The target was small ribosomal subunit protein bS6, from bacteria.

Target sequence: MNKYEAMFIVNPDLPEEERKALFGQINDAVIKNKGAVSQSAVWSEKRKLIFAIKKHQEGVFYLINFNLDPEAITELGRIYKLNENILRVLMLKVK

Starting nanobody, numbered sequentially along the chain: QVQLQESGGGLVQAGGSLRLSCTTSGFADSRTAYSWFRQAPGEEREFVGAIGGSGEPIDYADSVKGRFTISRDNAKNTFYLQMNSLKTEDTAVYYCAKGDLRNLFLGEEGYDYWGQGTQVTVSS

A model of the two together, with the target as the first chain:
Amino acid sequence: MNKYEAMFIVNPDLPEEERKALFGQINDAVIKNKGAVSQSAVWSEKRKLIFAIKKHQEGVFYLINFNLDPEAITELGRIYKLNENILRVLMLKVK
Amino acid sequence: QVQLQESGGGLVQAGGSLRLSCTTSGFADSRTAYSWFRQAPGEEREFVGAIGGSGEPIDYADSVKGRFTISRDNAKNTFYLQMNSLKTEDTAVYYCAKGDLRNLFLGEEGYDYWGQGTQVTVSS
Repeated sequence: MNKYEAMFIVNPDLPEEERKALFGQINDAVIKNKGAVSQSAVWSEKRKLIFAIKKHQEGVFYLINFNLDPEAITELGRIYKLNENILRVLMLKVK
Repeated sequence: QVQLQESGGGLVQAGGSLRLSCTTSGFADSRTAYSWFRQAPGEEREFVGAIGGSGEPIDYADSVKGRFTISRDNAKNTFYLQMNSLKTEDTAVYYCAKGDLRNLFLGEEGYDYWGQGTQVTVSS
């Protein structure tokens, strides 16, 4: 198991209940791939992006720290790319 | 103190190629983004592309995808912007910048260190 950090830029136009559900889906994808989420938080509320992503000029930034087998990181990334409400995901291995 | 220094700017004809260099004080951990921005007269700075501290490309602006490539040389503490198929619209002052990867998409405020810029002029 390695330690990872992921920053998500998510659809800023989601109602609060749908945004909470999306954060749950993000965390659940880690768990379904036999990982564990150690921390999660909104890193920044709606902020202007340097360029539009999927026609959105703004995004909400959600940060998680998690543990995952490195063999599962590619599959996790593929799952996140399929979600239209996840505008970007950046994953980093933590030392 | 971290210093960034651009070089390689100049005059080039449309359709041509140019490679810019940005010398750093050293590549930091994987949480660092190294980016190119550009600014045409009267315009705001525009993101061009970014590469991570581990050397993988992170993203490119749509206007340059397929034409520009970011790479790095760890031995020289330098990252590059290879610009191919240049257009007159690419004329700008090009800046290299360094910041926290978590702030990558927040624009200029996401970057702590900036070079002084190098002029690229594309003539028709």

All structures and binding outcomes described here were computed predictions, not measurements.

Round 1 changed the binder's glycine 107 to tryptophan, in the CDR3 loop. The starting design had no reliable placement on the target, so the glycine had no assignable contacts. The variant's predicted binding fell short of the start, which remained the incumbent, the best design so far. The variant could not be placed either, leaving the loss unexplained by contacts.

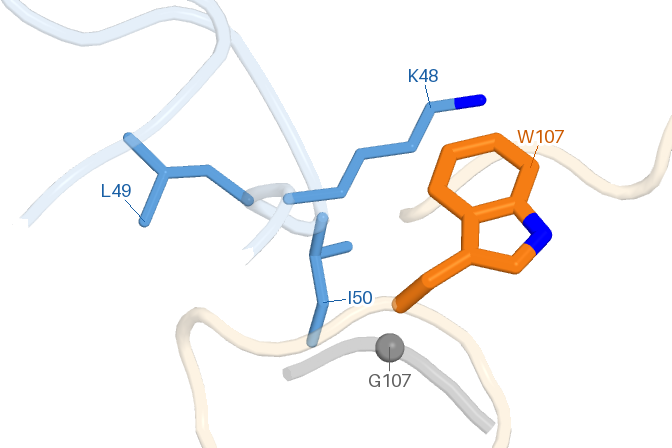
Glycine 107 to tryptophan near target Lys48, Leu49 and Ile50, with the old side chain gray, the new one orange and target residues blue. Each close-up shows one of several predicted models, with close polar atoms joined by dashes; a bond that most other predictions lack is treated as absent in the text.

Round 2 changed glycine 52 to leucine in the binder's CDR2, where the original contacts were likewise unknown. The binder was predicted to engage the target about as before. Adding a hydrophobic side chain produced no dependable complex, and the glycine stayed.

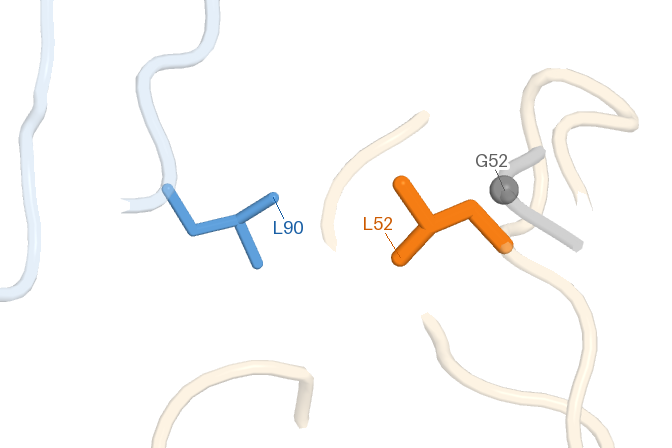
Glycine 52 to leucine, with target Leu90.

Round 3 changed the binder's glutamate 109 to aspartate, at a CDR3 position with no established partner. Predicted binding moved in neither direction to any clear degree. The substitution kept the negative charge on a shorter side chain, but the placement remained uncertain and the incumbent stood.

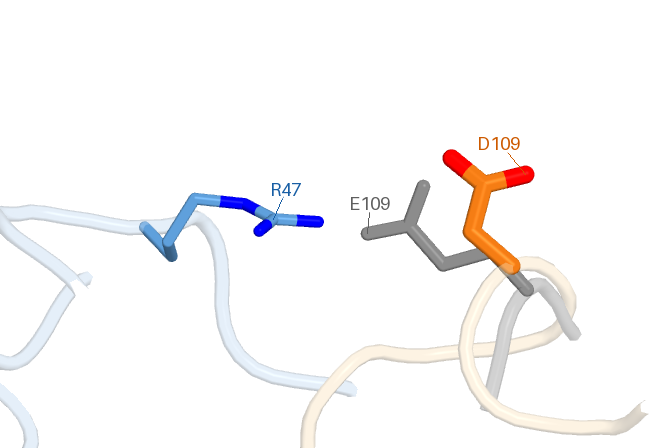
Glutamate 109 to aspartate, with target Arg47.

Round 4 changed leucine 104 to isoleucine in the binder's CDR3, again with no known contacts. Here the substitution kept modelled binding roughly steady. Moving the side chain's branch point did not settle how the proteins met, and the change was not kept.

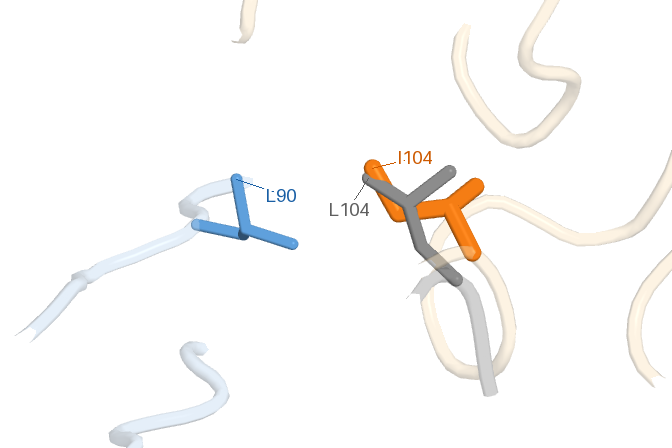
Leucine 104 to isoleucine, with target Leu90.

Round 5 changed the binder's leucine 106 to isoleucine, at another CDR3 position whose partners were unresolved. The variant's predicted binding paralleled the incumbent's. There was still no trustworthy interface to interpret, and the starting sequence was retained.

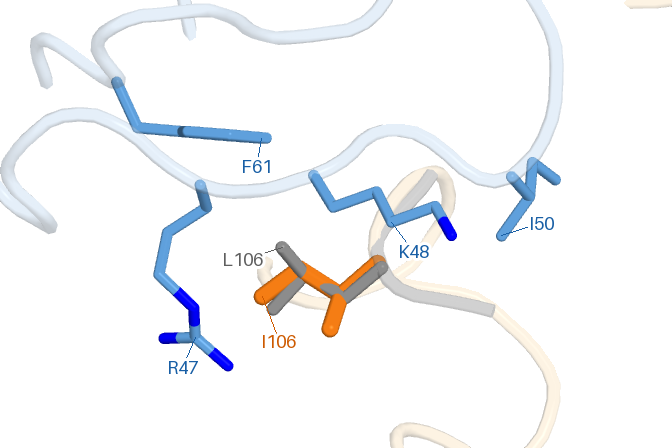
Leucine 106 to isoleucine, with target Arg47, Lys48, Ile50 and Phe61.

Round 6 changed phenylalanine 105 to tyrosine in the binder's CDR3, where the old ring had no assignable contacts. The binder was now predicted to bind far more readily, and this variant became the incumbent.

A well-defined complex emerged, with Tyr105 lying against target Ile9, Ile50, Phe51, Ile53, Arg88 and Leu90. It made a backbone-to-backbone hydrogen bond with target Ile50 and another hydrogen bond to Arg88. Tyrosine probably suited this site because its ring could cover the hydrophobic residues while its hydroxyl offered a polar partner to the arginine.

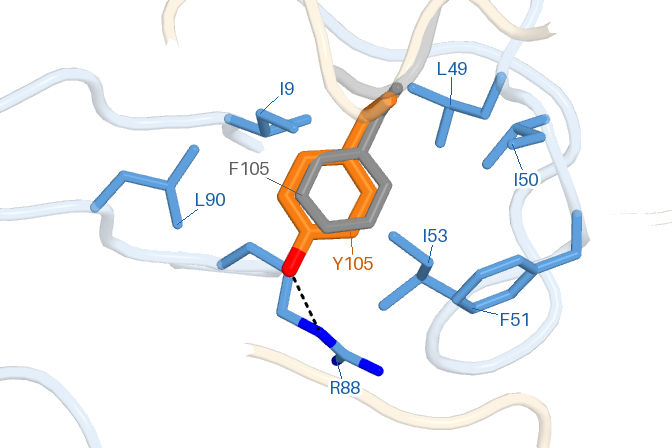
Phenylalanine 105 to tyrosine, with target Ile9, Ile50, Phe51, Ile53, Arg88 and Leu90.

Round 7 changed the binder's tyrosine 105 to serine, replacing the residue that covered that hydrophobic patch and bonded to target Ile50 and Arg88. The direction of predicted binding was sharply downward, and the tyrosine stayed. The complex could no longer be modelled reliably, suggesting that a hydroxyl was of little use without the ring's reach and packing surface.

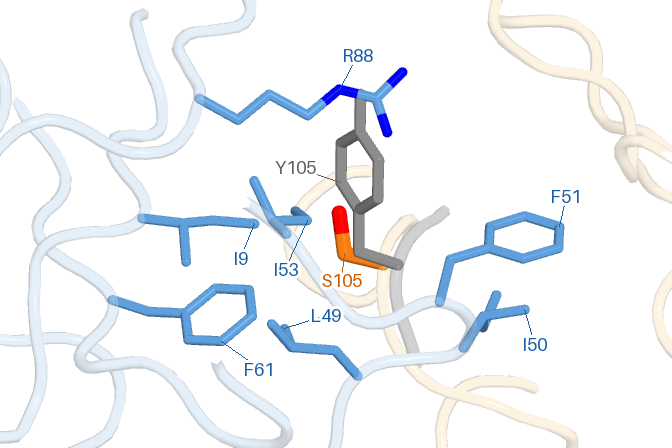
Tyrosine 105 to serine, with target Ile9, Ile50, Phe51, Ile53 and Arg88.

Round 8 changed the binder's leucine 104 to tryptophan. The leucine had only grazed target Ile50 and Leu90. Here the substitution greatly lowered predicted binding and was dropped. The binder lost its defined placement, perhaps because a bulky indole could not be accommodated beside its own Tyr105 without disturbing the loop.

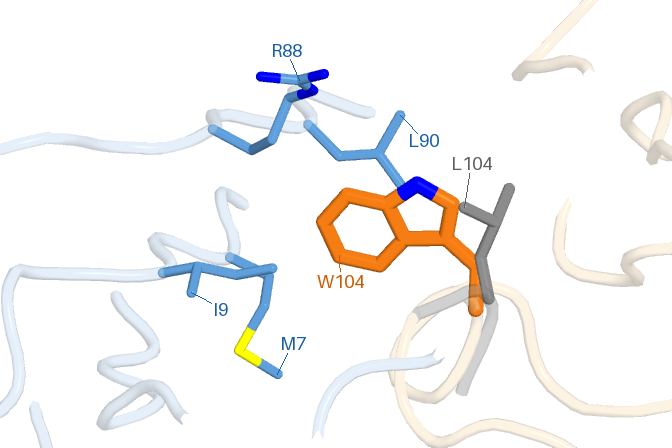
Leucine 104 to tryptophan, with target Met7, Ile9, Arg88 and Leu90.

Round 9 changed leucine 101 to tyrosine in the binder's CDR3. The leucine had rested against target Leu90 and Leu92. The variant outperformed the incumbent in predicted binding and replaced it, carrying Tyr105 along.

Tyr101 kept both contacts and added a hydrogen bond to target Glu5. Elsewhere, binder Arg102 gained contact with target Leu63, while binder Leu106 lost contact with target Trp43. The gain plausibly came from reaching a polar partner without giving up hydrophobic packing.

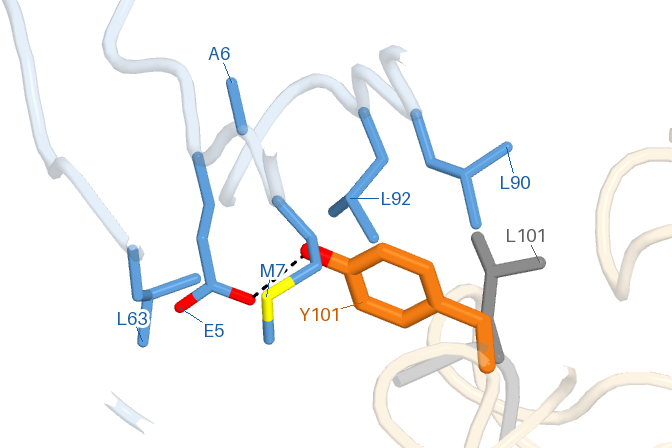
Leucine 101 to tyrosine, with target Glu5, Leu63, Leu90 and Leu92.

Round 10 changed the binder's tyrosine 101 to valine, at the position contacting target Glu5, Leu90 and Leu92. The binder was now expected to bind much less readily, so the tyrosine remained. Valine reached only Leu92, and binder Arg31 lost its own contact with that target residue. The small side chain apparently could not span the two leucines, and it had no hydrogen-bond donor for the glutamate.

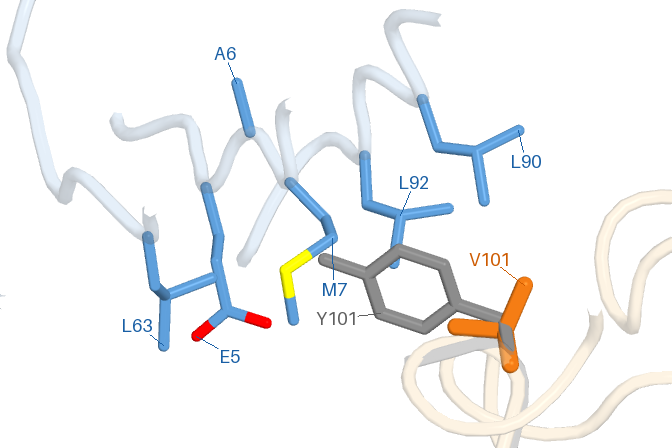
Tyrosine 101 to valine, with target Glu5, Leu90 and Leu92.

Round 11 changed the binder's leucine 104 to valine. By this stage the leucine merely brushed target Ile50. Predicted binding moved upward, and Val104 joined Tyr101 and Tyr105 in the incumbent.

Valine made the same marginal contact, while Ser30, in the binder's CDR1, came to rest against target Leu92. The local contacts did not explain the gain. Given the earlier results with isoleucine and tryptophan, one possibility was that a smaller residue let the loop sit more comfortably.

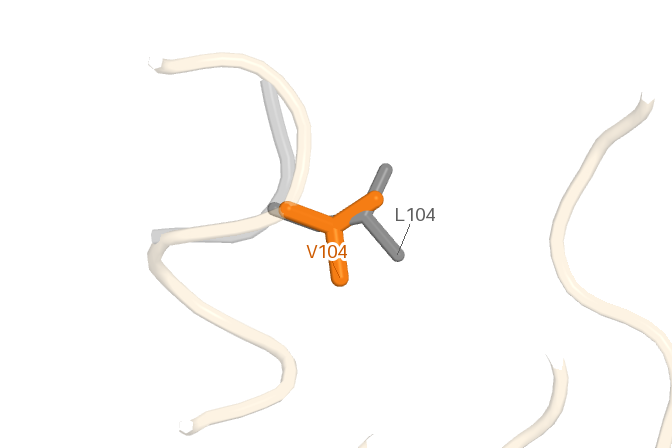
Leucine 104 to valine, with no target residue close enough to be drawn.

Round 12 changed isoleucine 58 to methionine in the binder's CDR2, where the isoleucine lay against target Leu90. Here the substitution lowered computed binding and was set aside. Methionine still reached Leu90, but binder Ser30 lost contact with target Leu92. A flexible, unbranched chain may have supported this part of the interface less well than isoleucine did.

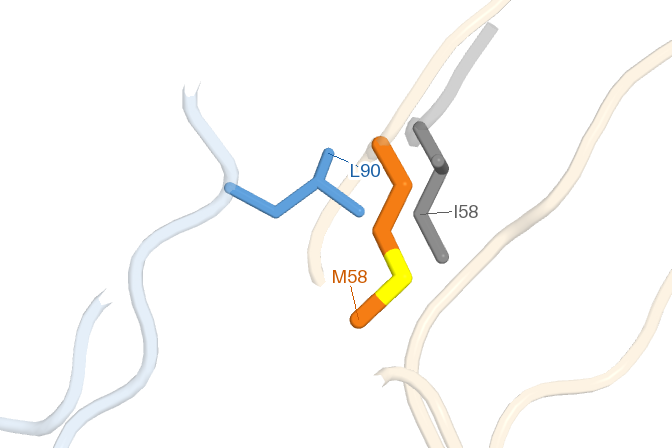
Isoleucine 58 to methionine, with target Leu90.

Round 13 changed the binder's tyrosine 105 to phenylalanine. The tyrosine had contacted target Ile9, Phe51, Ile53, Arg88 and Leu90, with hydrogen bonds to Arg88 and the Ile50 backbone. The variant underperformed the incumbent in predicted binding and was not kept.

Phenylalanine preserved the backbone bond and most of the packing, gaining target Ile50 and losing Ile53, but the hydrogen bond to Arg88 disappeared. Since the two residues differed only by a hydroxyl, the comparison supported a role for that bond.

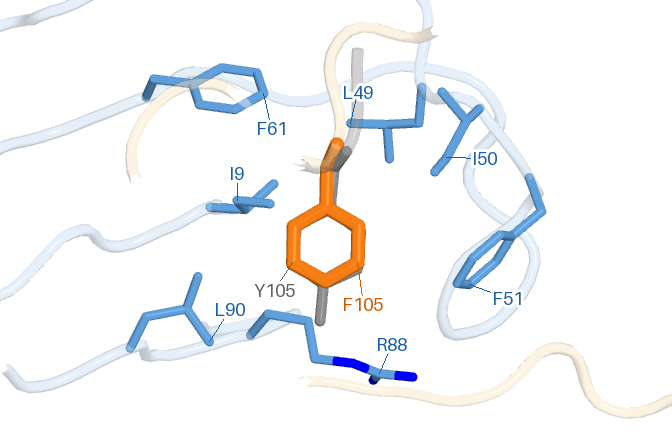
Tyrosine 105 to phenylalanine, with target Ile9, Ile50, Phe51, Arg88 and Leu90.

Round 14 changed the binder's serine 30 to glycine, removing a side chain from the position that met target Leu92. The binder was predicted to bind much as before, and the serine stayed. Glycine only skimmed Leu92, so this contact probably contributed little and was unlikely to explain the results of rounds 11 and 12.

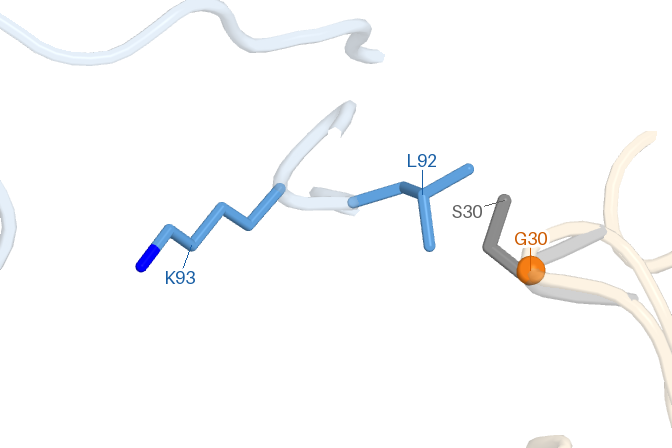
Serine 30 to glycine, with target Leu92 and Lys93.

Round 15 changed the binder's isoleucine 58 to valine, shortening the side chain that leaned on target Leu90. The direction of modelled binding was downward, and the incumbent stood. Valine scarcely reached Leu90, and binder Ser30 again lost target Leu92. Together with the methionine result, this suggested that both length and shape mattered at position 58.

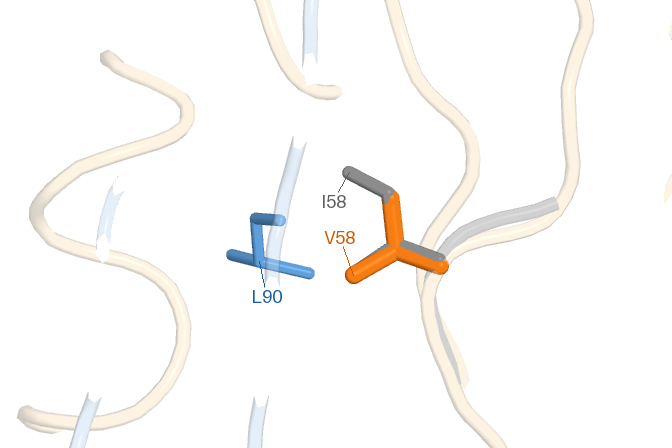
Isoleucine 58 to valine, with target Leu90.

Round 16 changed the binder's tyrosine 101 to methionine. The tyrosine had lain against target Glu5, Leu90 and Leu92 and hydrogen-bonded to Glu5. Here the substitution lowered predicted binding steeply and was discarded.

Methionine retained only Leu92, and binder Ser30 lost its contact there. Binder Arg102 gained a salt bridge to target Glu5, but this apparently could not make up for the ring's broad packing and the hydroxyl's bond.

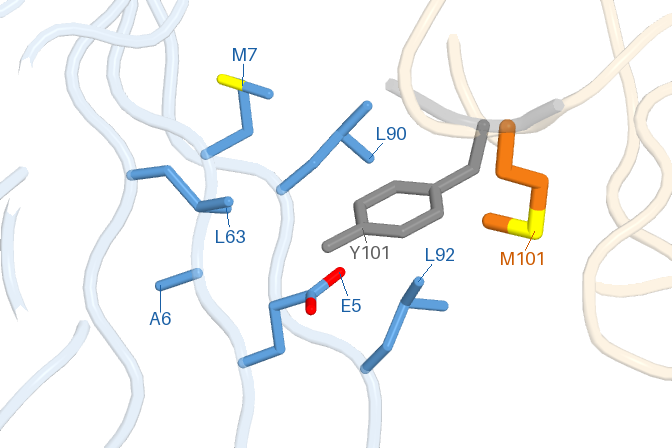
Tyrosine 101 to methionine, with target Glu5, Leu90 and Leu92.

Round 17 changed the binder's tyrosine 101 to arginine, at the same contact with target Glu5, Leu90 and Leu92. The variant's predicted binding trailed the incumbent's, and the tyrosine was retained.

Arg101 lay against target Leu92 and hydrogen-bonded to the backbone of target Met91. Binder Arg102 formed a salt bridge with target Glu5, and binder Tyr105 reached target Phe61, but binder Ile58 lost target Leu90. The added contacts may have made the loss milder than with valine or methionine, although all three replacements gave up this position's hold on Glu5 and Leu90.

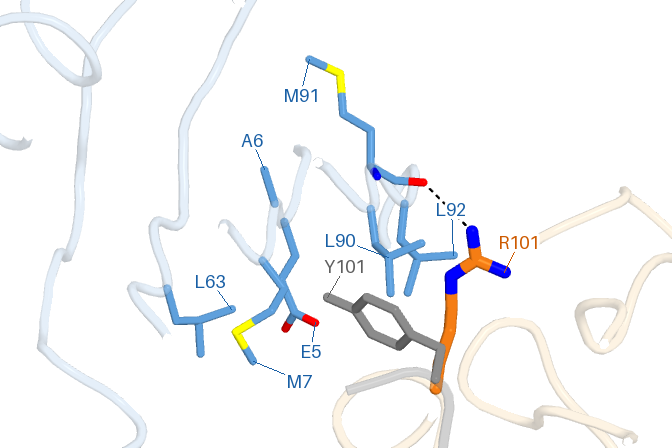
Tyrosine 101 to arginine, with target Glu5, Leu90, Met91 and Leu92.

Round 18 changed the binder's tyrosine 105 to arginine. The tyrosine had covered the patch around target Ile9, Phe51 and Ile53 and bonded to Ile50 and Arg88. The binder was now predicted to bind far less readily, and the substitution was dropped. No reliable complex remained. A positive charge was probably ill suited to a hydrophobic site bordered by another arginine.

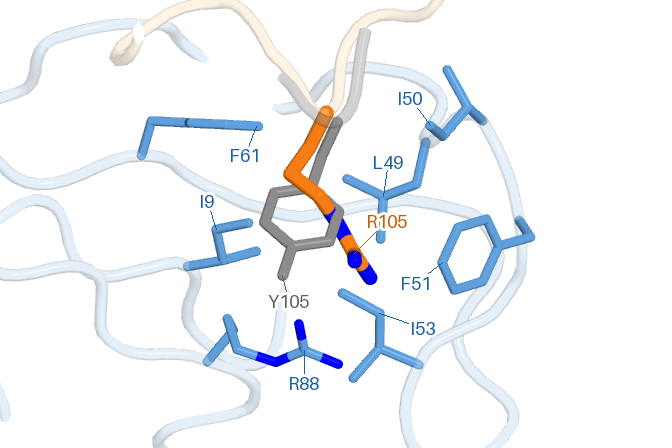
Tyrosine 105 to arginine, with target Ile9, Ile50, Phe51, Ile53 and Arg88.

Round 19 changed the binder's tyrosine 105 to methionine, replacing the same ring between target Ile9, Phe51, Ile53, Arg88 and Leu90. Computed binding moved sharply downward, leaving the incumbent in place.

Methionine contacted target Ile9, Ile50 and Phe51 and kept the backbone bond, but lost Ile53, Arg88 and Leu90. Binder Ser30 also lost target Leu92. Hydrophobicity alone seemed insufficient, and the smaller penalty for phenylalanine pointed to the value of an aromatic ring.

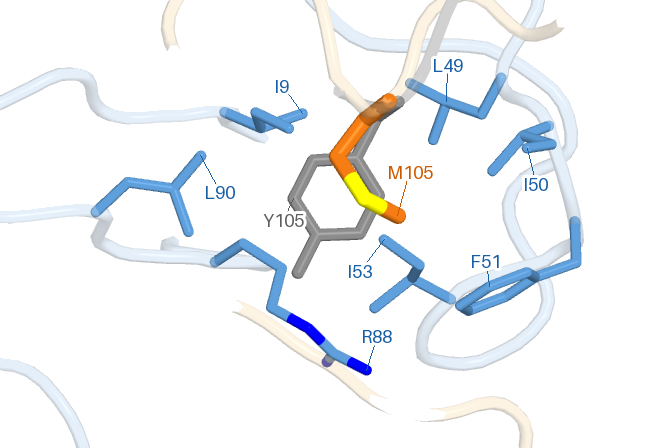
Tyrosine 105 to methionine, with target Ile9, Ile50, Phe51, Ile53, Arg88 and Leu90.

The best design overall was the incumbent from round 11, which combined leucine 101 to tyrosine, leucine 104 to valine and phenylalanine 105 to tyrosine. Its predicted binding was far better than the start's, and its interface was modelled with confidence.

Final sequence: QVQLQESGGGLVQAGGSLRLSCTTSGFADSRTAYSWFRQAPGEEREFVGAIGGSGEPIDYADSVKGRFTISRDNAKNTFYLQMNSLKTEDTAVYYCAKGDYRNVYLGEEGYDYWGQGTQVTVSS

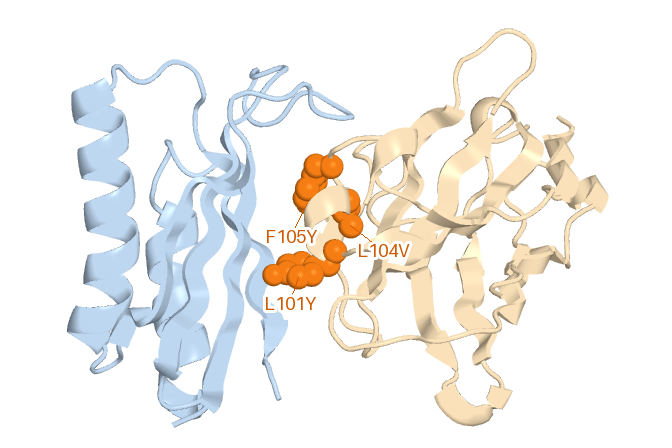
The whole final complex, with the target pale blue, the binder pale orange and the side chains that differ from the start as orange spheres.

Against this target, the predictions favored two CDR3 tyrosines, each combining hydrophobic packing with a hydrogen bond. Binder Tyr105 covered target Ile9, Phe51, Ile53 and Leu90 while bonding to Arg88 and the Ile50 backbone. Binder Tyr101 spanned target Leu90 and Leu92 while bonding to Glu5. Among the residues tried, compact valine did best at binder position 104 and isoleucine at 58, whereas position 30 accepted serine or glycine.

Around this core, binder Arg31, Asp59 and Glu109 formed salt bridges with target Glu5, Arg88 and Arg47, respectively. The binder's framework Phe47 met target Ile50 and Phe51, its Arg102 met target Met7, Trp43 and Leu63, and its Leu106 met target Arg47 and Phe61. These contacts suggested preserving complementary charges and broad packing, although none of these binder positions was varied in a well-defined complex.

The predictions disfavored exchanging either tyrosine for a small, flexible or positively charged residue, removing the hydroxyl at 105, shortening or unbranching the side chain at 58, and placing tryptophan at 104 or 107. Above all, they favored aromatic rings that covered the target's hydrophobic surface and carried a hydroxyl to a charged residue beside it.